Interviewer: The target is a DUF6848 domain-containing protein from unclassified Bacillota: MAEELKKDAGEKQQDVGQAQIEQWKARYGKVYALEGEELTVYCRKPGRAEMARFAKELQRDLYRASWNLLVACRLHPDVAVLQQISEEKPGVILSLAGELAELSGANTAFLSRAL

The starting binder is a nanobody: QVQLVESGGGLVQAGDSLRLSCAASGRDTSARGMGWFRQALGKEREFVAVIFRRDGHTYYTDSVKGRFTISRDNAKNTVYLQMNSLKPEDTAVYYCARAGRPALVIDSDDDDYKYWGQGTQVTVSS

Predicted starting complex, target first:
């Protein structure tokens, strides 16, 4: 049995603190904060595989491509929080995914044609 | 356009405390990630601490954890760095910096900070 983080505190979305960020940095390298008006999304930079999937899916459905990129690279908050935002303010998902894609150079000419 | 003005630096002895302030002004002073960097003589500028606007989360470089505290007063558009238990190794020019876009690297990479203050000298003597 792997030793798991304690879950008995009722802290569903523990504040992002020093230790959590250090764990993410140890596992993923650089950690980014995407600051919006209503939330901060902590994420890693999309890699080649995520960007390739994003570019492929973008040809069919901008929103689905954006959602999948964001979910794949997010570290916090939980997907359930993002889902609620998607239902209430879906444009926030597009904006966050755009910022995320820019971390990996997504404003190249071929990606601008898809948008 | 954002302007940043640091204050609070000075000469102190090891073990003393200082509090630095960074006042932001100009168009779009809405808070974004703000941080402190420092540059000792002959060394590259290094990350010290960051505070995020929305959730107030903070992050510190290893050498200052437990001694320094970054905080902000959103009403005054001001960020503070409380420096306790100062060591001679903390001697540096301290710079305040503010992100220019929503995305910000959390650690020592200063490329995402667009706006910088002029710096304030902190000197810690033994």
């Amino acid at each position: 049995m792997a030793e798991e983080l304690k879950k008995d505190a009722g802290e569903k979305q523990q504040d992002v603190g020093q230790a959590q960020i250090e764990q993410w940095k140890a596992r993923y390298g650089k950690v980014y904060a995407l600051e919006g008006e209503e939330l901060t999304v902590y994420c890693r930079k999309p890699g080649r595989a995520e960007m390739a999937r994003f570019a492929k899916e973008l040809q069919r459905d901008l929103y689905r491509a954006s959602w999948n990129l964001l979910v794949a690279c997010r570290l916090h908050p939980d997907v359930a929080v993002l889902q609620q935002i998607s239902e209430e303010k879906p444009g926030v998902i597009l904006s966050l995914a755009g910022e995320l894609a820019e971390l990996s150079g997504a404003n190249t000419a071929f990606l601008s044609r898809a948008l | 356009q954002v302007q940043l003005v640091e204050s609070g630096g000075g000469l102190v002895q090891a073990g003393d405390s200082l509090r630095l302030s960074c006042a932001a002004s100009g168009r779009d002073t809405s808070a974004r990630g703000m941080g402190w960097f420092r540059q000792a003589l002959g060394k590259e500028r290094e990350f010290v601490a960051v505070i995020f606007r929305r959730d107030g989360h903070t992050y510190y470089t290893d050498s200052v954890k437990g001694r320094f505290t970054i905080s902000r007063d959103n009403a005054k558009n001001t960020v503070y760095l409380q420096m306790n238990s100062l060591k001679p190794e903390d001697t540096a020019v301290y710079y305040c910096a503010r992100a220019g876009r929503p995305a910000l690297v959390i650690d020592s990479d200063d490329d995402d900070y667009k706006y910088w203050g002029q710096g304030t000298q902190v000197t810690v003597s033994s």

Where do they meet?

Designer: Along a target strand carrying Val31, Ala33 and Glu35, and on the helices beside it. The binder's CDR1 and CDR2 loops offer backbone hydrogen bonds to target Glu35, while CDR3 pairs with the strand's backbone. Binder Tyr59 lies against the target helix bearing Gln18 and Ile21. Numbering is sequential along each chain and follows no antibody scheme. All structures and effects on binding here are computed predictions, not measurements.

Interviewer: The first step makes two changes in CDR2, F52D and T58I. What happens?

Designer: A large predicted loss. Binder Phe52 rests on target Ala33 and Glu35, while binder Thr58 only grazes the helix. The variant cannot be placed reliably, so there are no new contacts to read. Putting aspartate beside a glutamate may cause repulsion, but either change could be responsible. The starting sequence remains the working design.

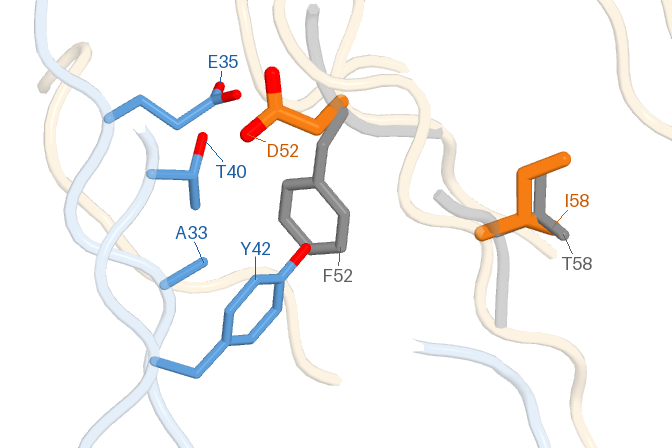
F52D and T58I laid onto the earlier pose near target Ala33 and Glu35, with old side chains gray, new ones orange and target residues blue. Here and below, any dashes link polar atoms that lie close in one sampled model; the description keeps to bonds found in a majority of the models.

Interviewer: What about F52A, with A103G in CDR3?

Designer: That is predicted to impair binding. Binder Ala52 scarcely reaches target Glu35, and Gly103 gives up the alanine's contact with the target's own Leu103. Binder Gly33 also loses its hydrogen bond. Both changes remove nonpolar surface, and new polar contacts elsewhere apparently fail to compensate.

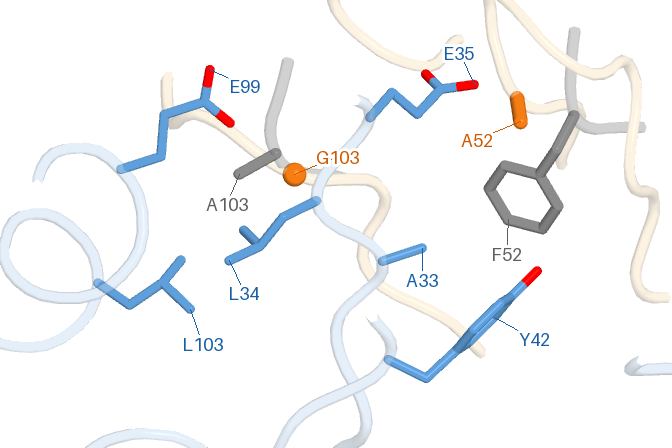
F52A and A103G, with target Ala33, Leu34, Glu35 and Leu103.

Interviewer: And H57N in CDR2, with P102I in CDR3?

Designer: Predicted binding is about the same. Like histidine, binder Asn57 hydrogen-bonds to target Tyr42 and the backbone of Val16. Binder Ile102 preserves the proline's backbone bond to target Glu35 and its contact with Glu99, adding some packing against Glu35. The new residues seem to do much the same jobs, and the pair is not carried forward.

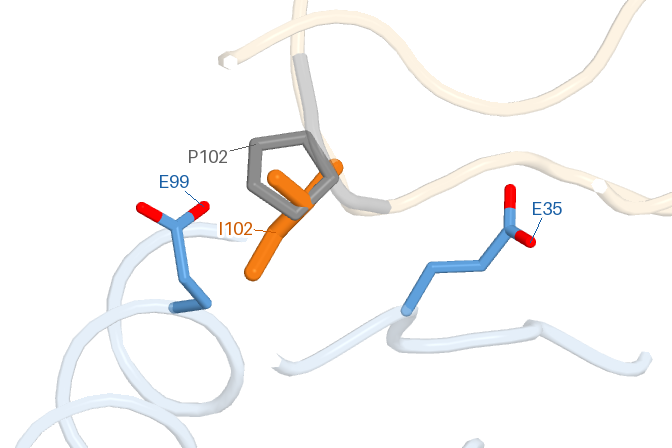
P102I beside target Glu35 and Glu99.

Interviewer: Suppose H57N comes with R54S, also in CDR2.

Designer: A predicted gain, and this becomes the working design. Binder Arg54 stretches over target Glu37, Glu38 and Leu39, forming a salt bridge with Glu37. Serine gives up that bridge but keeps the backbone bond to target Glu35, and adds hydrogen bonds to Glu35 and the backbone of Gly36. A short hydroxyl may suit this turn better than a long charged chain. Binder Asn57 again preserves its contacts, so serine is the likelier cause, though it is not tested alone.

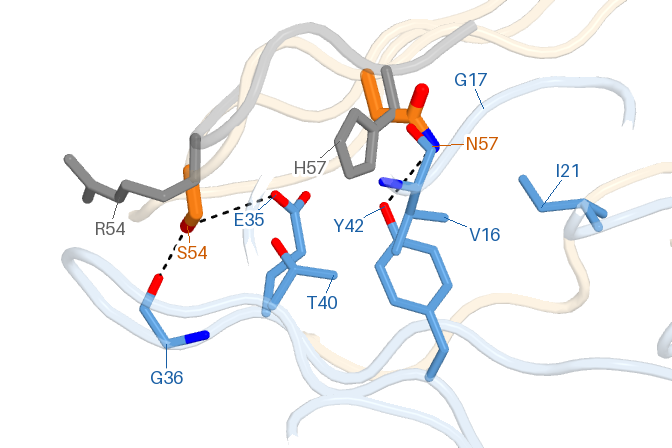
R54S and H57N, with target Val16, Glu35, Gly36 and Tyr42.

Interviewer: From there, how do F52W and Y59L fare in CDR2?

Designer: They are expected to hurt badly, and no dependable pose emerges. Tryptophan may be too bulky for the place Phe52 occupies over target Ala33 and Glu35. Leucine may cover less of the target helix, where binder Tyr59 touches Gln18, Ile21, Glu22 and Lys25. This step cannot separate those possibilities.

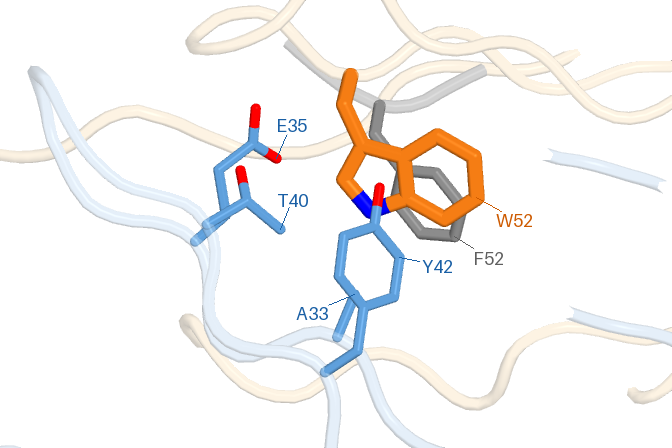
F52W near target Ala33, Glu35, Thr40 and Tyr42.

Interviewer: What of Y59F, with I106L in CDR3?

Designer: The predicted loss is large, although both changes are conservative. Without the hydroxyl, binder Phe59 leaves target Gln18, Glu22 and Lys25 for Val16 and Tyr42, retaining Ile21. Binder Leu106 keeps the backbone bond to target Val31 and most of the isoleucine's packing, but loses Tyr32. The hydroxyl, the side chain's branching or both may matter to the fit.

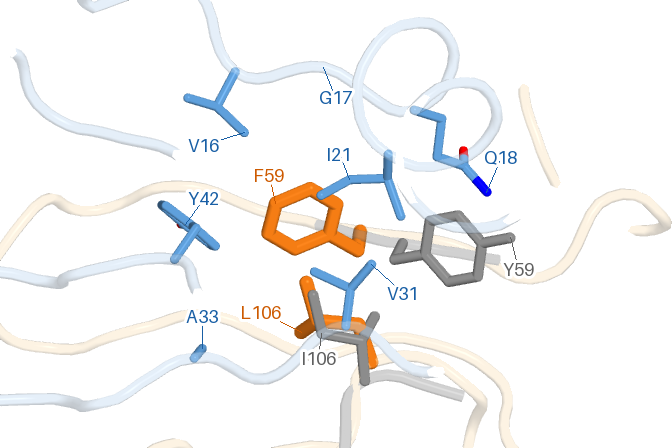
Y59F and I106L among target Val16, Gln18, Ile21, Val31 and Tyr42.

Interviewer: And S54L together with Y59L?

Designer: These are predicted to impair binding severely, leaving no trustworthy pose. Leucine cannot make the side-chain hydrogen bonds that binder Ser54 offers target Glu35 and Gly36. That is a plausible cost, but the binder also loses Tyr59, which might be enough by itself.

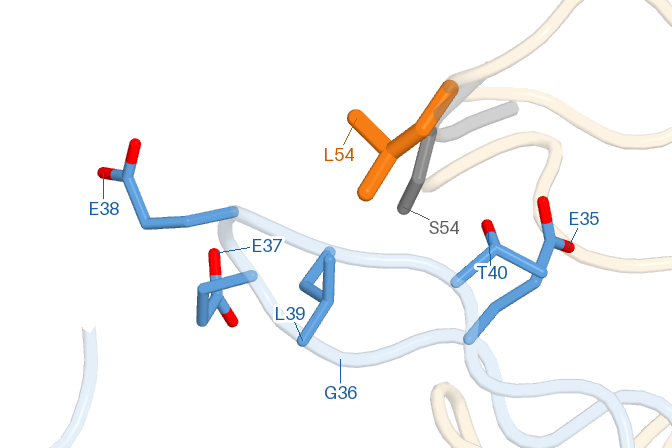
S54L beside the target stretch from Glu35 to Thr40.

Interviewer: The next step pairs G33K in CDR1 with P102V.

Designer: Another large predicted loss, with the binder's position uncertain. In the working design, Gly33 and Pro102 both hydrogen-bond to target Glu35 through their backbones. Since isoleucine appears tolerated at binder position 102, I suspect the lysine, which needs room where glycine has no side chain. A nearby opposite charge may be of little use without that room.

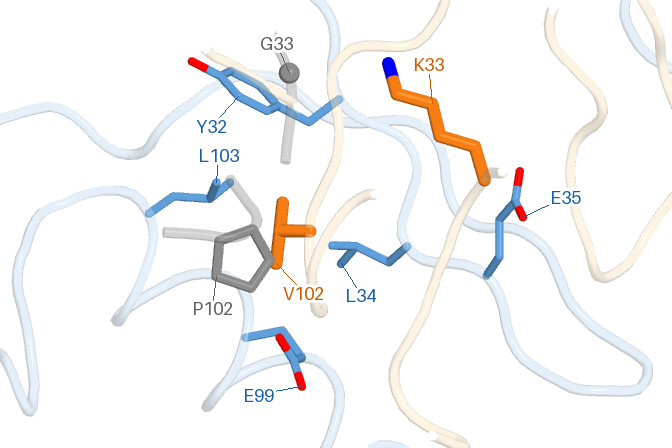
G33K and P102V near target Leu34, Glu35 and Glu99.

Interviewer: How about V105M and D107S, both in CDR3?

Designer: They leave predicted binding essentially unchanged. Binder Met105 keeps the valine's contact with target Tyr32 and also reaches Lys30. Binder Ser107 replaces a salt bridge to target Lys25 with a hydrogen bond. That bridge looks dispensable, unless the changes offset each other. Neither is kept.

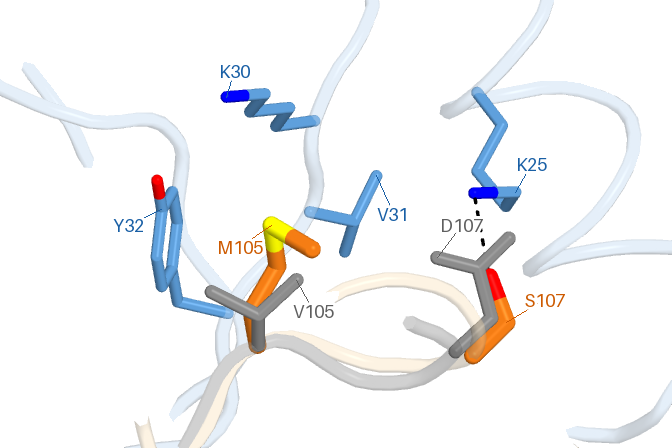
V105M and D107S, with target Lys25, Lys30 and Tyr32.

Interviewer: What does A31S in CDR1 do alongside Y59L?

Designer: The pair is expected to hurt greatly. Binder Ala31 only brushes the target, and serine finds no stable contact there. Binder Leu59 still touches target Gln18 and Ile21 but no longer Glu22 or Lys25. With position 31 so peripheral, reduced coverage of the helix is the likelier explanation.

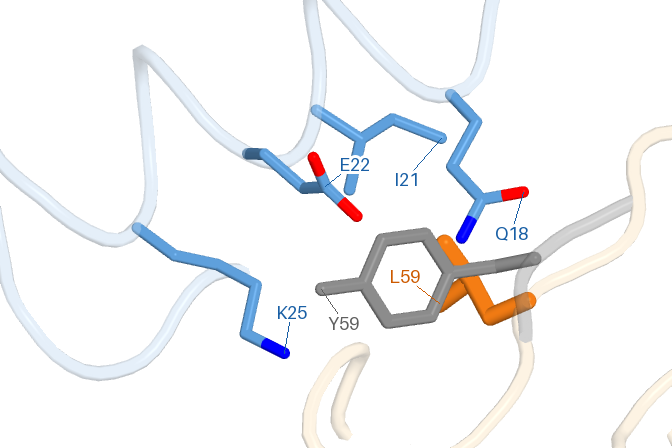
Y59L against target Gln18, Ile21, Glu22 and Lys25.

Interviewer: And Y59H, with D109F in CDR3?

Designer: Again a large predicted loss. Binder His59 hydrogen-bonds to target Tyr42 but keeps only Ile21 of the tyrosine's helix contacts. Nearby, binder Tyr60 loses its bond to target Gln18, and binder Lys65 its salt bridge to Glu22. Binder position 109 goes from a faint contact to no steady one. Every replacement of Tyr59 accompanies a large loss, which points to the tyrosine even though each has a partner change.

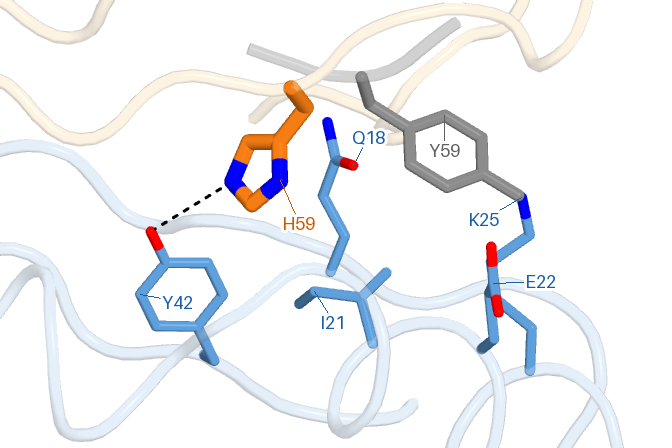
Y59H with target Gln18, Ile21, Glu22, Lys25 and Tyr42.

Interviewer: What follows from R53Y in CDR2, plus I106L?

Designer: They are predicted to impair binding. Binder Tyr53 keeps the arginine's backbone bond to target Glu35. Isoleucine at binder position 106 nestles among target Ile21, Val31, Tyr32, Ala33 and Tyr42, whereas leucine here packs only against Ile21, though its backbone bonds to Val31 and Lys25. A poorer fit in that hydrophobic patch may contribute.

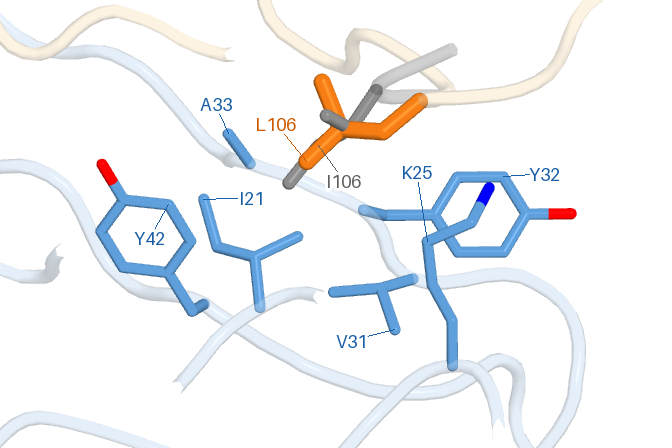
I106L among target Ile21, Lys25, Val31, Tyr32, Ala33 and Tyr42.

Interviewer: And I106L with R32N in CDR1?

Designer: That too is expected to hurt. Binder position 32 hardly meets target Glu35 before or after. Binder Leu106 loses the packing on target Tyr32 and Ala33, and binder Ser54 loses its hydrogen bonds to Glu35. Contact with target Tyr32 disappears from this position in each I106L variant, suggesting that shape matters as well as hydrophobicity.

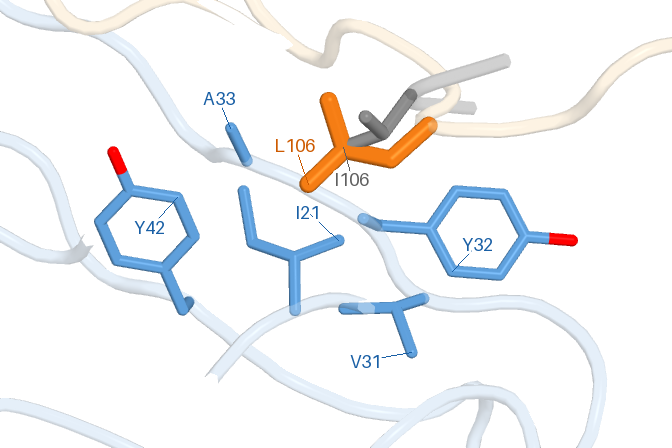
I106L with target Ile21, Val31, Tyr32, Ala33 and Tyr42.

Interviewer: What about A103L and L104E, neighbours in CDR3?

Designer: They are predicted to improve binding greatly, and both join the working design. The pose shifts, and CDR3 slips along the target strand by one residue. Binder residue 103, formerly against target Leu103, takes over the backbone bond to Ala33 from binder residue 104. The new Glu104 lies against target Lys30 and Tyr32, where the lysine's charge may suit it, although no salt bridge is modelled.

Binder Val105 now fills the hydrophobic patch and bonds to target Val31, while binder Ile106 moves onto target Gln18 and Ile21. Elsewhere, binder Arg32 gains a salt bridge to target Glu99. The benefit may come from the whole rearrangement, and neither change can take the credit alone.

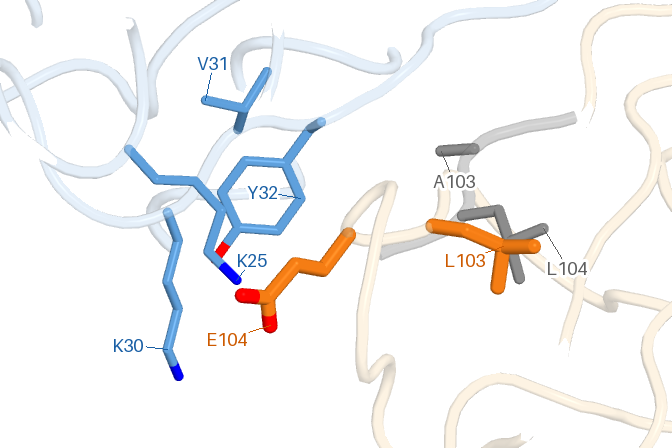
A103L and L104E, with the old binder laid onto the new pose near target Lys25, Lys30, Val31 and Tyr32.

Interviewer: On that design, what do F52T and T58I do?

Designer: They bring a large predicted loss, with no reliable placement. Binder Phe52 still covers target Ala33 and Glu35 in the working design, and Thr58 now hydrogen-bonds to target Gln14 through both backbone and side chain. The changes remove the ring at one position and the hydroxyl at the other, and either could matter.

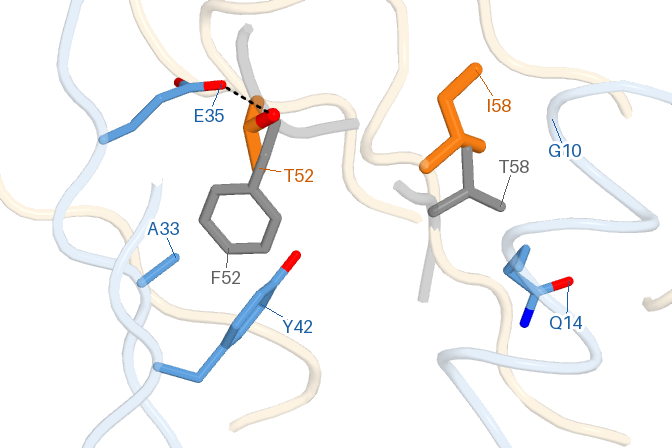
F52T and T58I near target Gln14, Ala33, Glu35 and Tyr42.

Interviewer: And R53W with I106D?

Designer: These are expected to hurt severely. Binder Trp53 retains the backbone bond to target Glu35, though neighbouring Ser54 loses its side-chain bond there. Binder Asp106 trades packing on target Gln18 and Ile21 for a salt bridge to Lys25. The charge pair may be a poor substitute for nonpolar contact, but the tryptophan could share the blame.

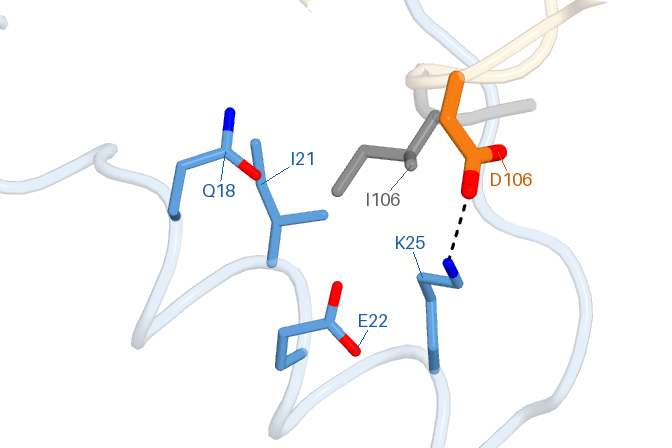
I106D beside target Gln18, Ile21, Glu22 and Lys25.

Interviewer: How do P102I and L103R fare?

Designer: They are predicted to impair binding sharply. Binder Ile102 keeps target Leu34 but exchanges Glu99 for Leu103. Binder Arg103 holds the backbone bond to target Ala33 and adds a salt bridge to Glu35. Meanwhile, binder Ser54 loses its side-chain hold on Glu35, and binder Arg32 its bridge to Glu99. The new arginine may compete for an already engaged glutamate, and proline may matter more in the shifted pose.

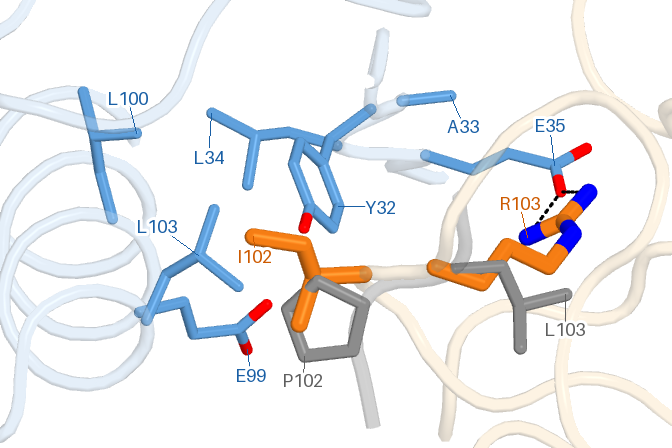
P102I and L103R, with target Ala33, Leu34, Glu35, Glu99 and Leu103.

Interviewer: Which design comes out best overall?

Designer: The one carrying R54S, H57N, A103L and L104E, a large predicted gain over the start, with a confidently modelled interface: QVQLVESGGGLVQAGDSLRLSCAASGRDTSARGMGWFRQALGKEREFVAVIFRSDGNTYYTDSVKGRFTISRDNAKNTVYLQMNSLKPEDTAVYYCARAGRPLEVIDSDDDDYKYWGQGTQVTVSS

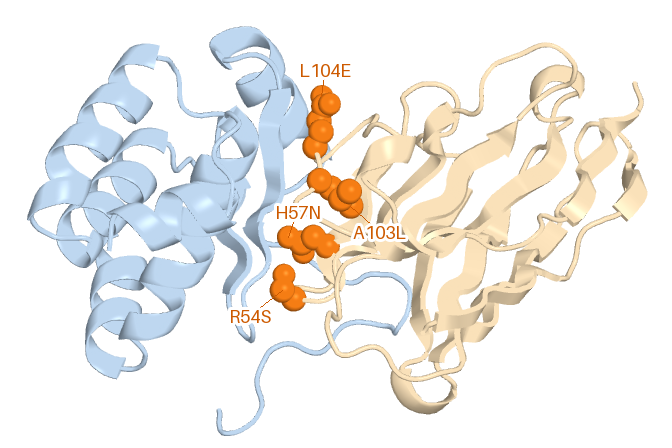
The whole final complex, with the target pale blue, the binder pale orange and side chains that differ from the start as orange spheres.

Interviewer: So what does this target want from a binder?

Designer: The predictions favor CDR3 backbone pairing with target Val31 and Ala33, best achieved here with leucine at binder position 103 and glutamate at 104. They favor branched nonpolar residues next, with binder Val105 in the patch around target Ile21 and Tyr42, and Ile106 on the helix. Around target Glu35, they favor the binder's tiny Gly33, the ring of Phe52 and the small hydroxyl of Ser54. Binder position 57 accepts histidine or asparagine as a hydrogen-bond partner, while 59 appears to need tyrosine, whose ring packs on the helix and whose hydroxyl finally bonds to target Val16 and Tyr42.

They argue against replacing binder Phe52 or Tyr59, adding bulk at 33 or 54, and putting leucine or aspartate at 106. New salt bridges that displace existing packing or hydrogen bonds also fare poorly. Because the changes come in pairs, each of these preferences remains an inference.